Binder design against an RES domain-containing protein

The site on this RES domain-containing protein, from the Bacteroidota/Chlorobiota group, mixes exposed nonpolar side chains with charged ones. A binder has to cover the former without stripping water from a charge and leaving it unpaired. All structures and binding effects described here were computed, and none was measured.

Target sequence: MEVFRIVKEEYSETLSSSGSANRWNRAGQLVIYTGASRSLSSLELVVHKGAILPTVRYKVLVISIADDDHLVQQIRKDELPYHWRTMAAYSALQKIGSDWYSQQRSLCLKIPSAIVPQEYNYLINTEHPAFIDNVRLVRTENYFWDSRLL

Starting binder: DDDDDDDDDDDDTEEQRKFRRKLIKSLMRQLIKEDPELKERFESFLEDDDEDDEQFFERFIRQFFQ

Folding the sequences together gives this model.
């Protein structure tokens, strides 16, 4: 299957993580966040960046994950706190993601999107033994702004 | 750094907040074209209203992340 991540051009040649803490990981945990579509990944980028600069060049990373159900663990929305989308839930979500990461339960964690509930984000544990053989950067694509936004 | 938090963040300006609002609306329109069932979820963000660009972003975050 293919998943999508938008990065600055200078970071587009490798699949790596800085280990910055996020909704589903604690600091030092090397997790790549991806979305199920380019549009979803774009909207997630806007949420996480304080400012989006039209002079900065971005690339879409098209990432292949091997089609093997054993590589993916899904978290269903009914397994989450009612307020799981809120910042008050971050400690609970970080515990779930940290346990998944540290125990290496699967290569990928499939989680619901807070923005588009019919779509999913896919977290990739870059330290999982299955990573090197099952996750591949297929290509990069130029990320284009609609000229009417500029 | 090459993750979601890899930028050197500056304080945003009124122009950057305006650009961000336009971008969010454009992406919501694109998502609705891909899945029309999302129209009801996003329509309140696509209407013109009296809120300023900072209030718009705060409402967007509150709706989906707070």
């Amino acid at each position: 299957m293919e998943v999508f991540r938008i990065v600055k051009e200078e970071y587009s040649e490798t699949l790596s993580s800085s280990g910055s803490a996020n909704r589903w990981n604690r600091a030092g945990q090397l997790v790549i966040y991806t979305g199920a579509s380019r549009s979803l990944s774009s909207l997630e980028l806007v949420v996480h960046k304080g400012a989006i600069l039209p002079t900065v060049r971005y690339k879409v990373l098209v990432i292949s994950i091997a089609d093997d159900d054993h590589l993916v663990q899904q978290i269903r929305k009914d397994e989450l706190p009612y307020h799981w989308r809120t910042m008050a839930a971050y400690s609970a979500l970080q515990k779930i993601g940290s346990d998944w990461y540290s125990q290496q339960r699967s290569l990928c964690l499939k989680i619901p999107s807070a923005i588009v509930p019919q779509e999913y984000n896919y977290l990739i544990n870059t330290e999982h033994p299955a990573f090197i053989d099952n996750v591949r950067l297929v290509r990069t694509e130029n990320y284009f702004w609609d000229s009417r936004l500029l | 750094d090459d993750d979601d938090d890899d930028d050197d963040d500056d304080d945003d300006t009124e122009e950057q907040r305006k650009f961000r609002r336009k971008l969010i609306k454009s992406l919501m329109r694109q998502l609705i074209k891909e899945d029309p069932e999302l129209k009801e979820r996003f329509e309140s963000f696509l209407e013109d209203d009296d809120e300023d660009d900072e209030q718009f972003f705060e409402r967007f975050i509150r709706q989906f992340f707070q």

The 66-residue minibinder began with an aspartate-rich tail followed by three helices. Each round was compared with the baseline, the best design up to that point.

Round 1. D2K and D12S altered the binder's tail, where D2 grazed target R5 and D12 grazed target G50, while L31D replaced a helix 1 leucine lying against target S39 and V116. The set was predicted to be deleterious. No reliable pose emerged. A carboxylate in a leucine's nonpolar seat was a plausible cause, though the replacements were not tested separately.

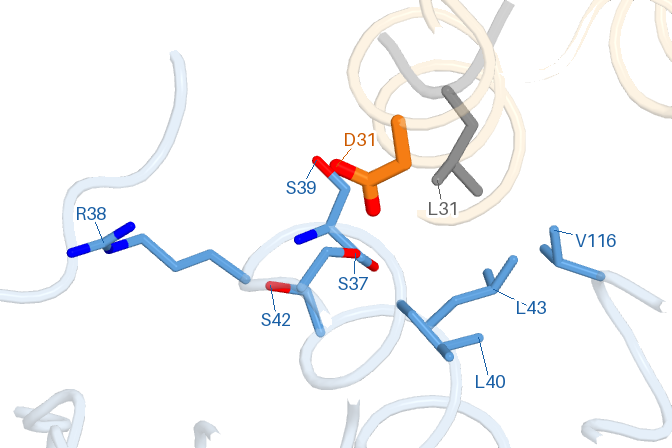
L31D laid onto the earlier pose near target S39, L43 and V116, with the old side chain gray, the new one orange and target residues blue. Each close-up shows one of several predicted models, with close polar atoms joined by dashes; the text follows the consensus of the predictions, so the two can differ.

Round 2. F19H replaced a helix 1 ring that rested on target I52, W145 and L149, and E37A shortened a helix 2 residue that only brushed target Q118. By the model, the variant was less likely to bind, and its placement was uncertain. The more polar histidine may have suited that hydrophobic cluster poorly, although E37A could have contributed.

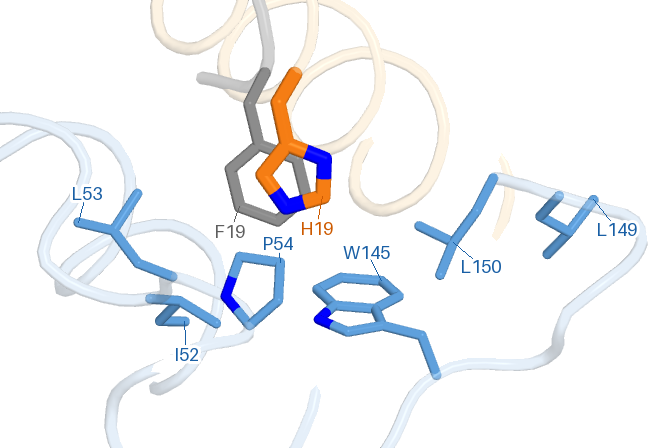
F19H beside target I52, W145 and L149.

Round 3. D3S removed a tail charge that made marginal contact with target R5 and S20. The replacement was predicted to be neutral and was not kept. The serine found no steady partner, and binder L31 lost contact with target V116. The aspartate apparently contributed little in this pose.

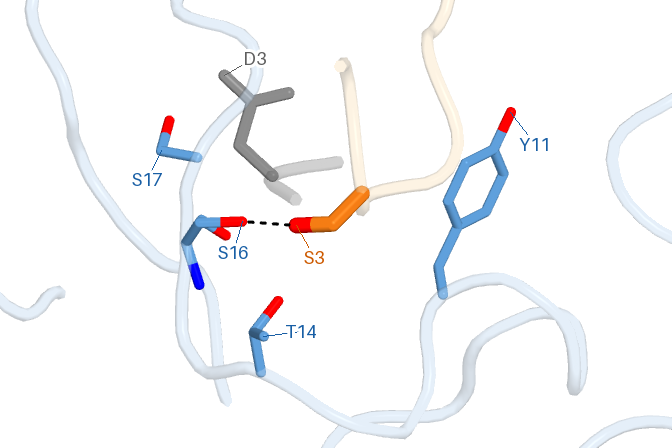
D3S, with the old binder laid onto the new pose, near target Y11, S16 and S17.

Round 4. D7R reversed a tail charge that formed a salt bridge with target K8. With it came F64L, where the helix 3 ring touched target I115, and F65I, where the following loop residue touched target V47, A114 and I115. The result was expected to be a weaker binder. The model could not place it with confidence. Repulsion from the lysine or reduced nonpolar coverage could each have been responsible.

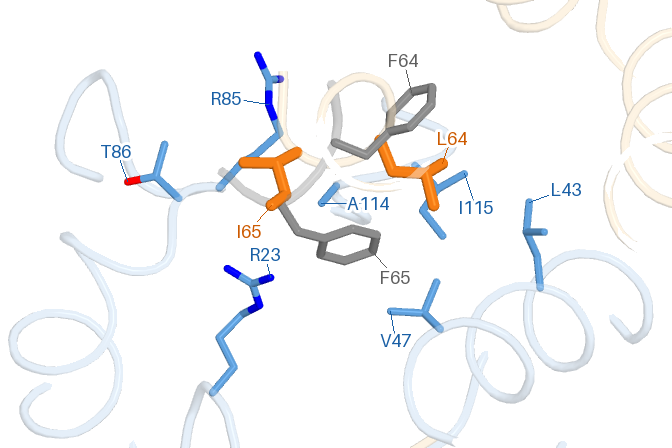
F64L and F65I laid onto the earlier pose near target V47, A114 and I115.

Round 5. K22M changed a helix 1 lysine at the edge of target L149, and Q66T changed the binder's last residue, which skimmed target R85, T86 and M87. The predicted effect was neutral, so the baseline stood. The methionine settled against L149, the threonine stayed peripheral, and binder E34 was no longer near the like charge of target E119. These small gains apparently counted for little.

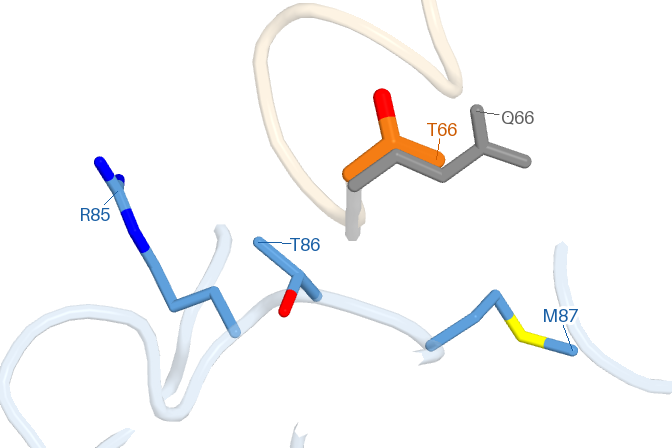
Q66T beside target R85, T86 and M87.

Round 6. R20W and K22R altered helix 1, where R20 lay on target V46 and K22 grazed target L149, while F64M replaced the ring against target I115. This combination was predicted to bind more weakly and gave no dependable pose. A rigid indole may have fitted poorly where the flexible arginine had been, or methionine may have covered I115 less well.

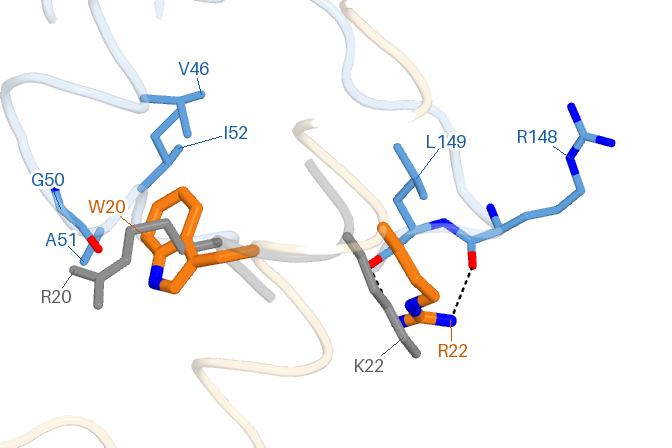
R20W and K22R near target V46, I52 and L149.

Round 7. F19Q put an amide in place of the ring touching target I52, W145 and L149, and F64W enlarged the ring on target I115. The pair was predicted to be deleterious, with no well-defined complex. As in round 2, a polar residue at binder position 19 accompanied the decline, suggesting a need for nonpolar character there. The tryptophan's bulk remained another explanation.

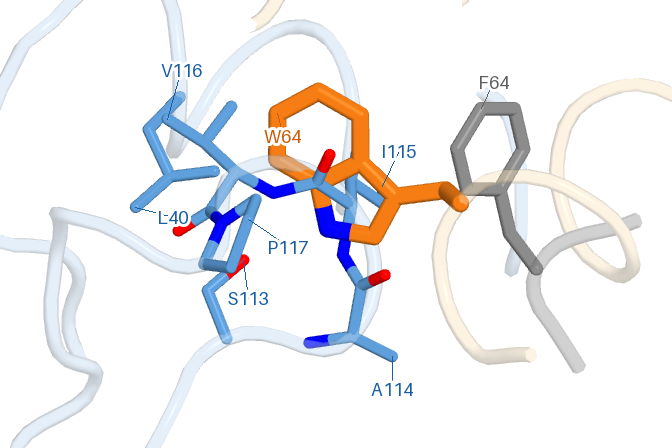
F64W laid onto the earlier pose near target A114, I115 and V116.

Round 8. L31F enlarged the residue against target S39 and V116, and F42Y added a hydroxyl to the helix 2 ring on target I115. The model rated this design less likely to bind and found no convincing pose. Position 31 may have required both leucine's size and its nonpolar character, or the hydroxyl may have been buried without a partner.

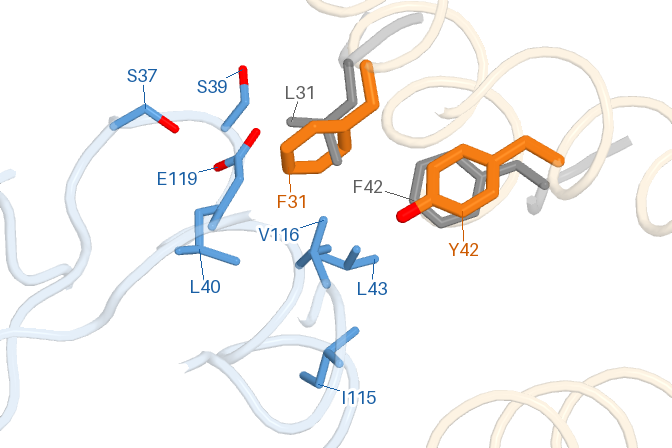
L31F and F42Y near target S39, L43, I115 and V116.

Round 9. D2E and D5Y replaced tail aspartates that lightly touched target R5 and H48, respectively. Together they were predicted to be neutral and were not carried forward. The glutamate had no steady contact, while the tyrosine lay against target L45 and hydrogen-bonded to the backbone of target I6. Binder L31 lost target V116, perhaps offsetting that gain, although binder E34 also moved clear of target E119.

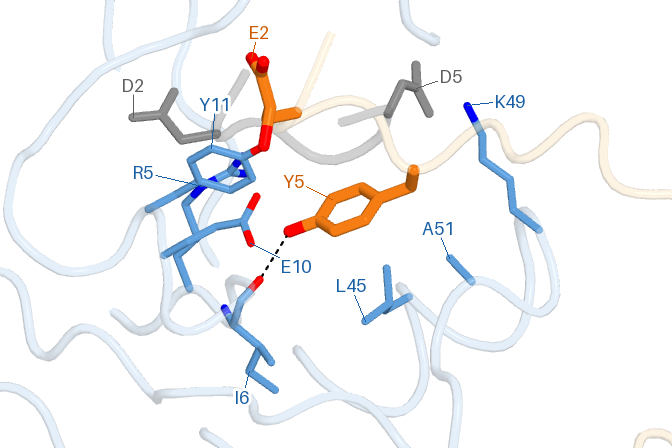
D5Y and D2E near target R5, I6 and L45.

Round 10. K22R was tried alone, replacing the lysine that grazed target L149. The variant was expected to bind about as well as the baseline, which was retained. The pose shifted, the arginine leaned on L149, and binder E34 left the vicinity of target E119. This tolerance suggested that R20W, F64M or both lay behind the decline in round 6.

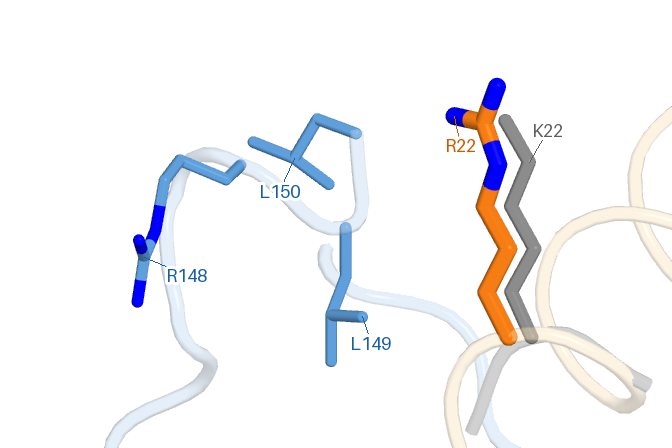
K22R beside target R148, L149 and L150.

Round 11. Q30H replaced a helix 1 glutamine in faint contact with target S39. On its own, this was predicted to be deleterious, and the binder's position became uncertain. So slight a contact did not explain the outcome.

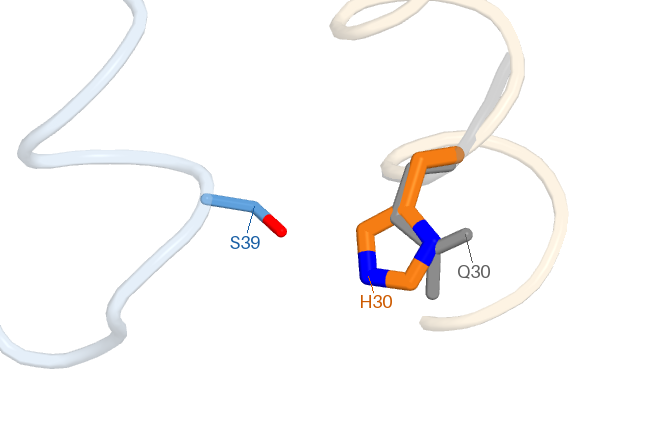
Q30H beside target S39.

Round 12. D4F replaced a tail aspartate salt-bridged to target R5, and F19L reduced the ring on target I52, W145 and L149. R41Y replaced a helix 2 arginine that touched target P117 and hydrogen-bonded to the backbone of target A114 and I115, close to the like charge of target R85. The design was predicted to bind more tightly and became the baseline. In a shifted pose, binder F4 had no steady contact and binder L19 met target I52, L149 and L150. The tyrosine hydrogen-bonded to R85 and the I115 backbone while lying along target V116, P117 and Q118. Helix 1 also traded several contacts, with binder I24 reaching target V47. Turning a repulsion into a hydrogen bond plausibly helped, but no replacement was isolated.

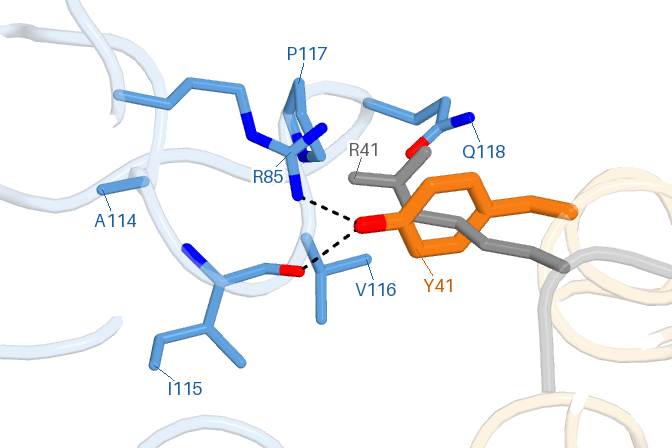
R41Y beside target R85 and the stretch from A114 to Q118.

Round 13. I61D put a charge in place of a helix 3 isoleucine with no steady target contact. It was predicted to be beneficial and was adopted. The aspartate had no steady contact either, but binder D12 gained contact with target K49, and binder F65 with target V47 and H48. The effect was presumably indirect, perhaps through how helix 3 sat, and the contacts did not establish a cause.

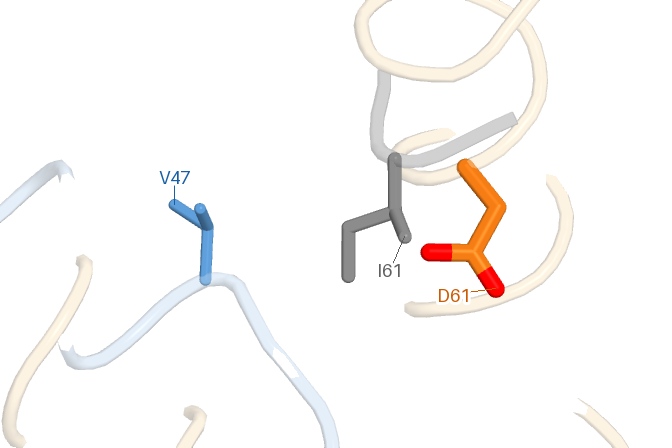
I61D with target V47.

Round 14. D8Y replaced a tail aspartate that brushed target K49, and F65L reduced the ring lying on target V47 and H48. The variant was expected to be a stronger binder, and both replacements were carried forward. The tyrosine rested against target L45, H48 and A51, while the leucine kept V47. Binder D11 gained a salt bridge with K49 and the backbone of binder Q63 a hydrogen bond with target R85, although binder L27 lost target V46. The ring may have anchored the tail on nonpolar surface, but the credit belonged to the pair.

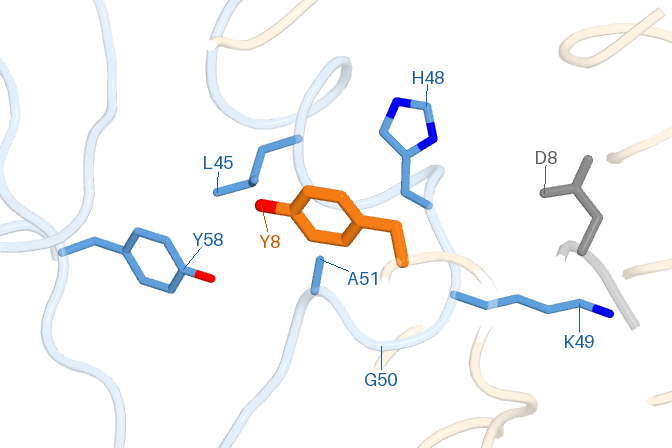
D8Y, with the old binder laid onto the new pose, near target L45, H48, K49 and A51.

Round 15. L38M changed a helix 2 leucine set against target V116, Q118 and E119, and F60L shrank a helix 3 ring on target V47. This design was predicted to bind far more weakly and was discarded. No credible pose remained. Both replacements preserved hydrophobicity, so shape probably mattered, whether at the interface or between the binder's own helices.

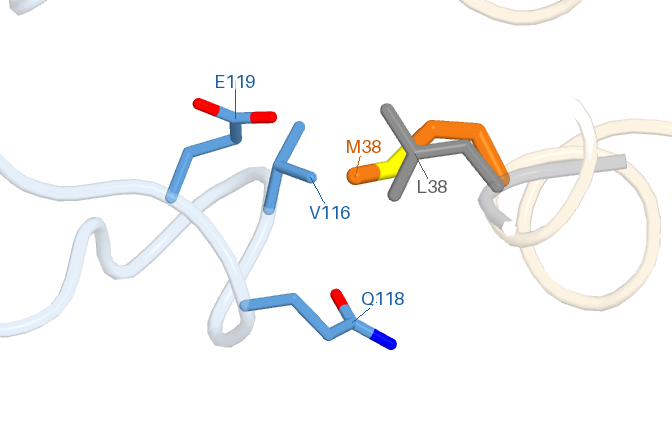
L38M beside target V116, Q118 and E119.

Round 16. K22R was tried on the current baseline, where the lysine now rested on target L149. The prediction was neutral, and the lysine stayed. The arginine kept that contact and added a hydrogen bond to the L149 backbone, while binder Q66 lost its backbone hydrogen bond with target M87. The gain and loss may have cancelled.

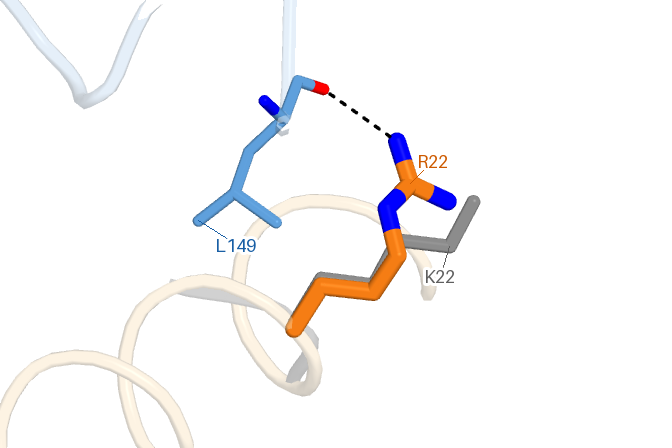
K22R beside target L149.

Round 17. L27A trimmed a helix 1 leucine touching target S42 and L43. By the model, binding was about equally likely, and the baseline was unchanged. The alanine retained only L43. Binder R20 exchanged its packing against target V46, H48 and I52 for a hydrogen bond to the H48 backbone, while binder I24 reached target V46 and binder Q16 reached target P54. Neighbors thus seemed able to compensate for the smaller side chain.

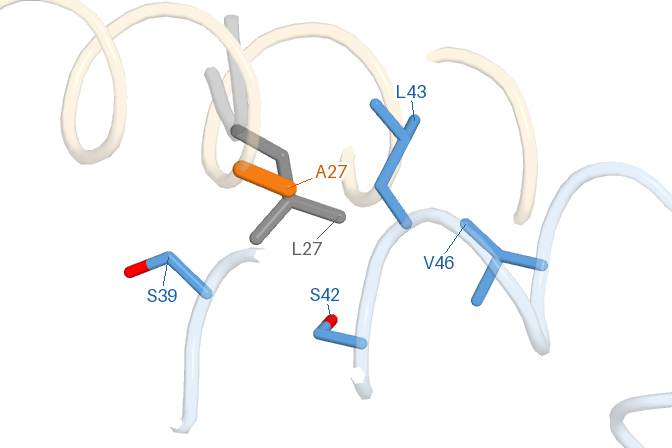
L27A near target S42, L43 and V46.

The best design overall came from round 14 and carried D4F, D8Y, F19L, R41Y, I61D and F65L. It was predicted to bind far more tightly than the starting binder, with a confidently modelled interface.

Final binder: DDDFDDDYDDDDTEEQRKLRRKLIKSLMRQLIKEDPELKEYFESFLEDDDEDDEQFFERFDRQFLQ

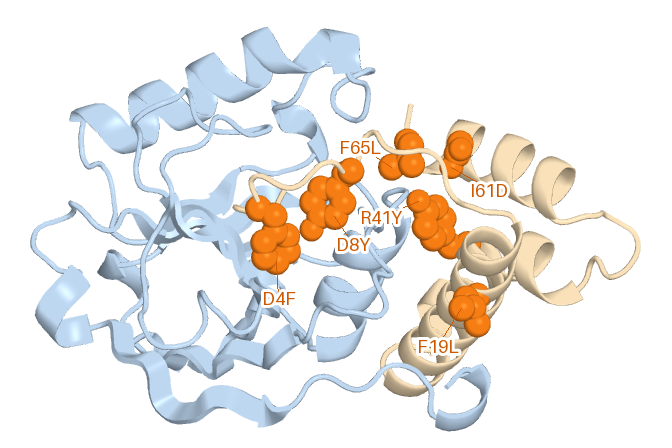
The final complex, with the target pale blue, the binder pale orange and the side chains that differ from the start as orange spheres.

The predictions favored nonpolar coverage of the target helix bearing L43, V46 and V47, supplied by binder L23, I24, L31, F60 and L65. On one flank, binder L19 and L23 together covered target I52, W145 and L149. On the other, binder L38, F42 and F64 covered target I115 and V116, with binder Y41 offering an uncharged hydrogen-bonding ring to target R85. In the final tail, aromatic F4 and Y8 both reached target L45, while binder D3, D6 and D11 paired with target R5, K8 and K49, respectively. Aspartate was favored over isoleucine at binder position 61, position 22 tolerated several long side chains, and position 27 tolerated alanine.

The predictions argued against histidine at binder position 30. Less certainly, since these came in combinations, they disfavored polar residues at binder positions 19 and 31, a positive charge facing target K8, tryptophan in place of binder R20, and reshaping binder L31, L38, F42, F60 or F64, even with similar side chains.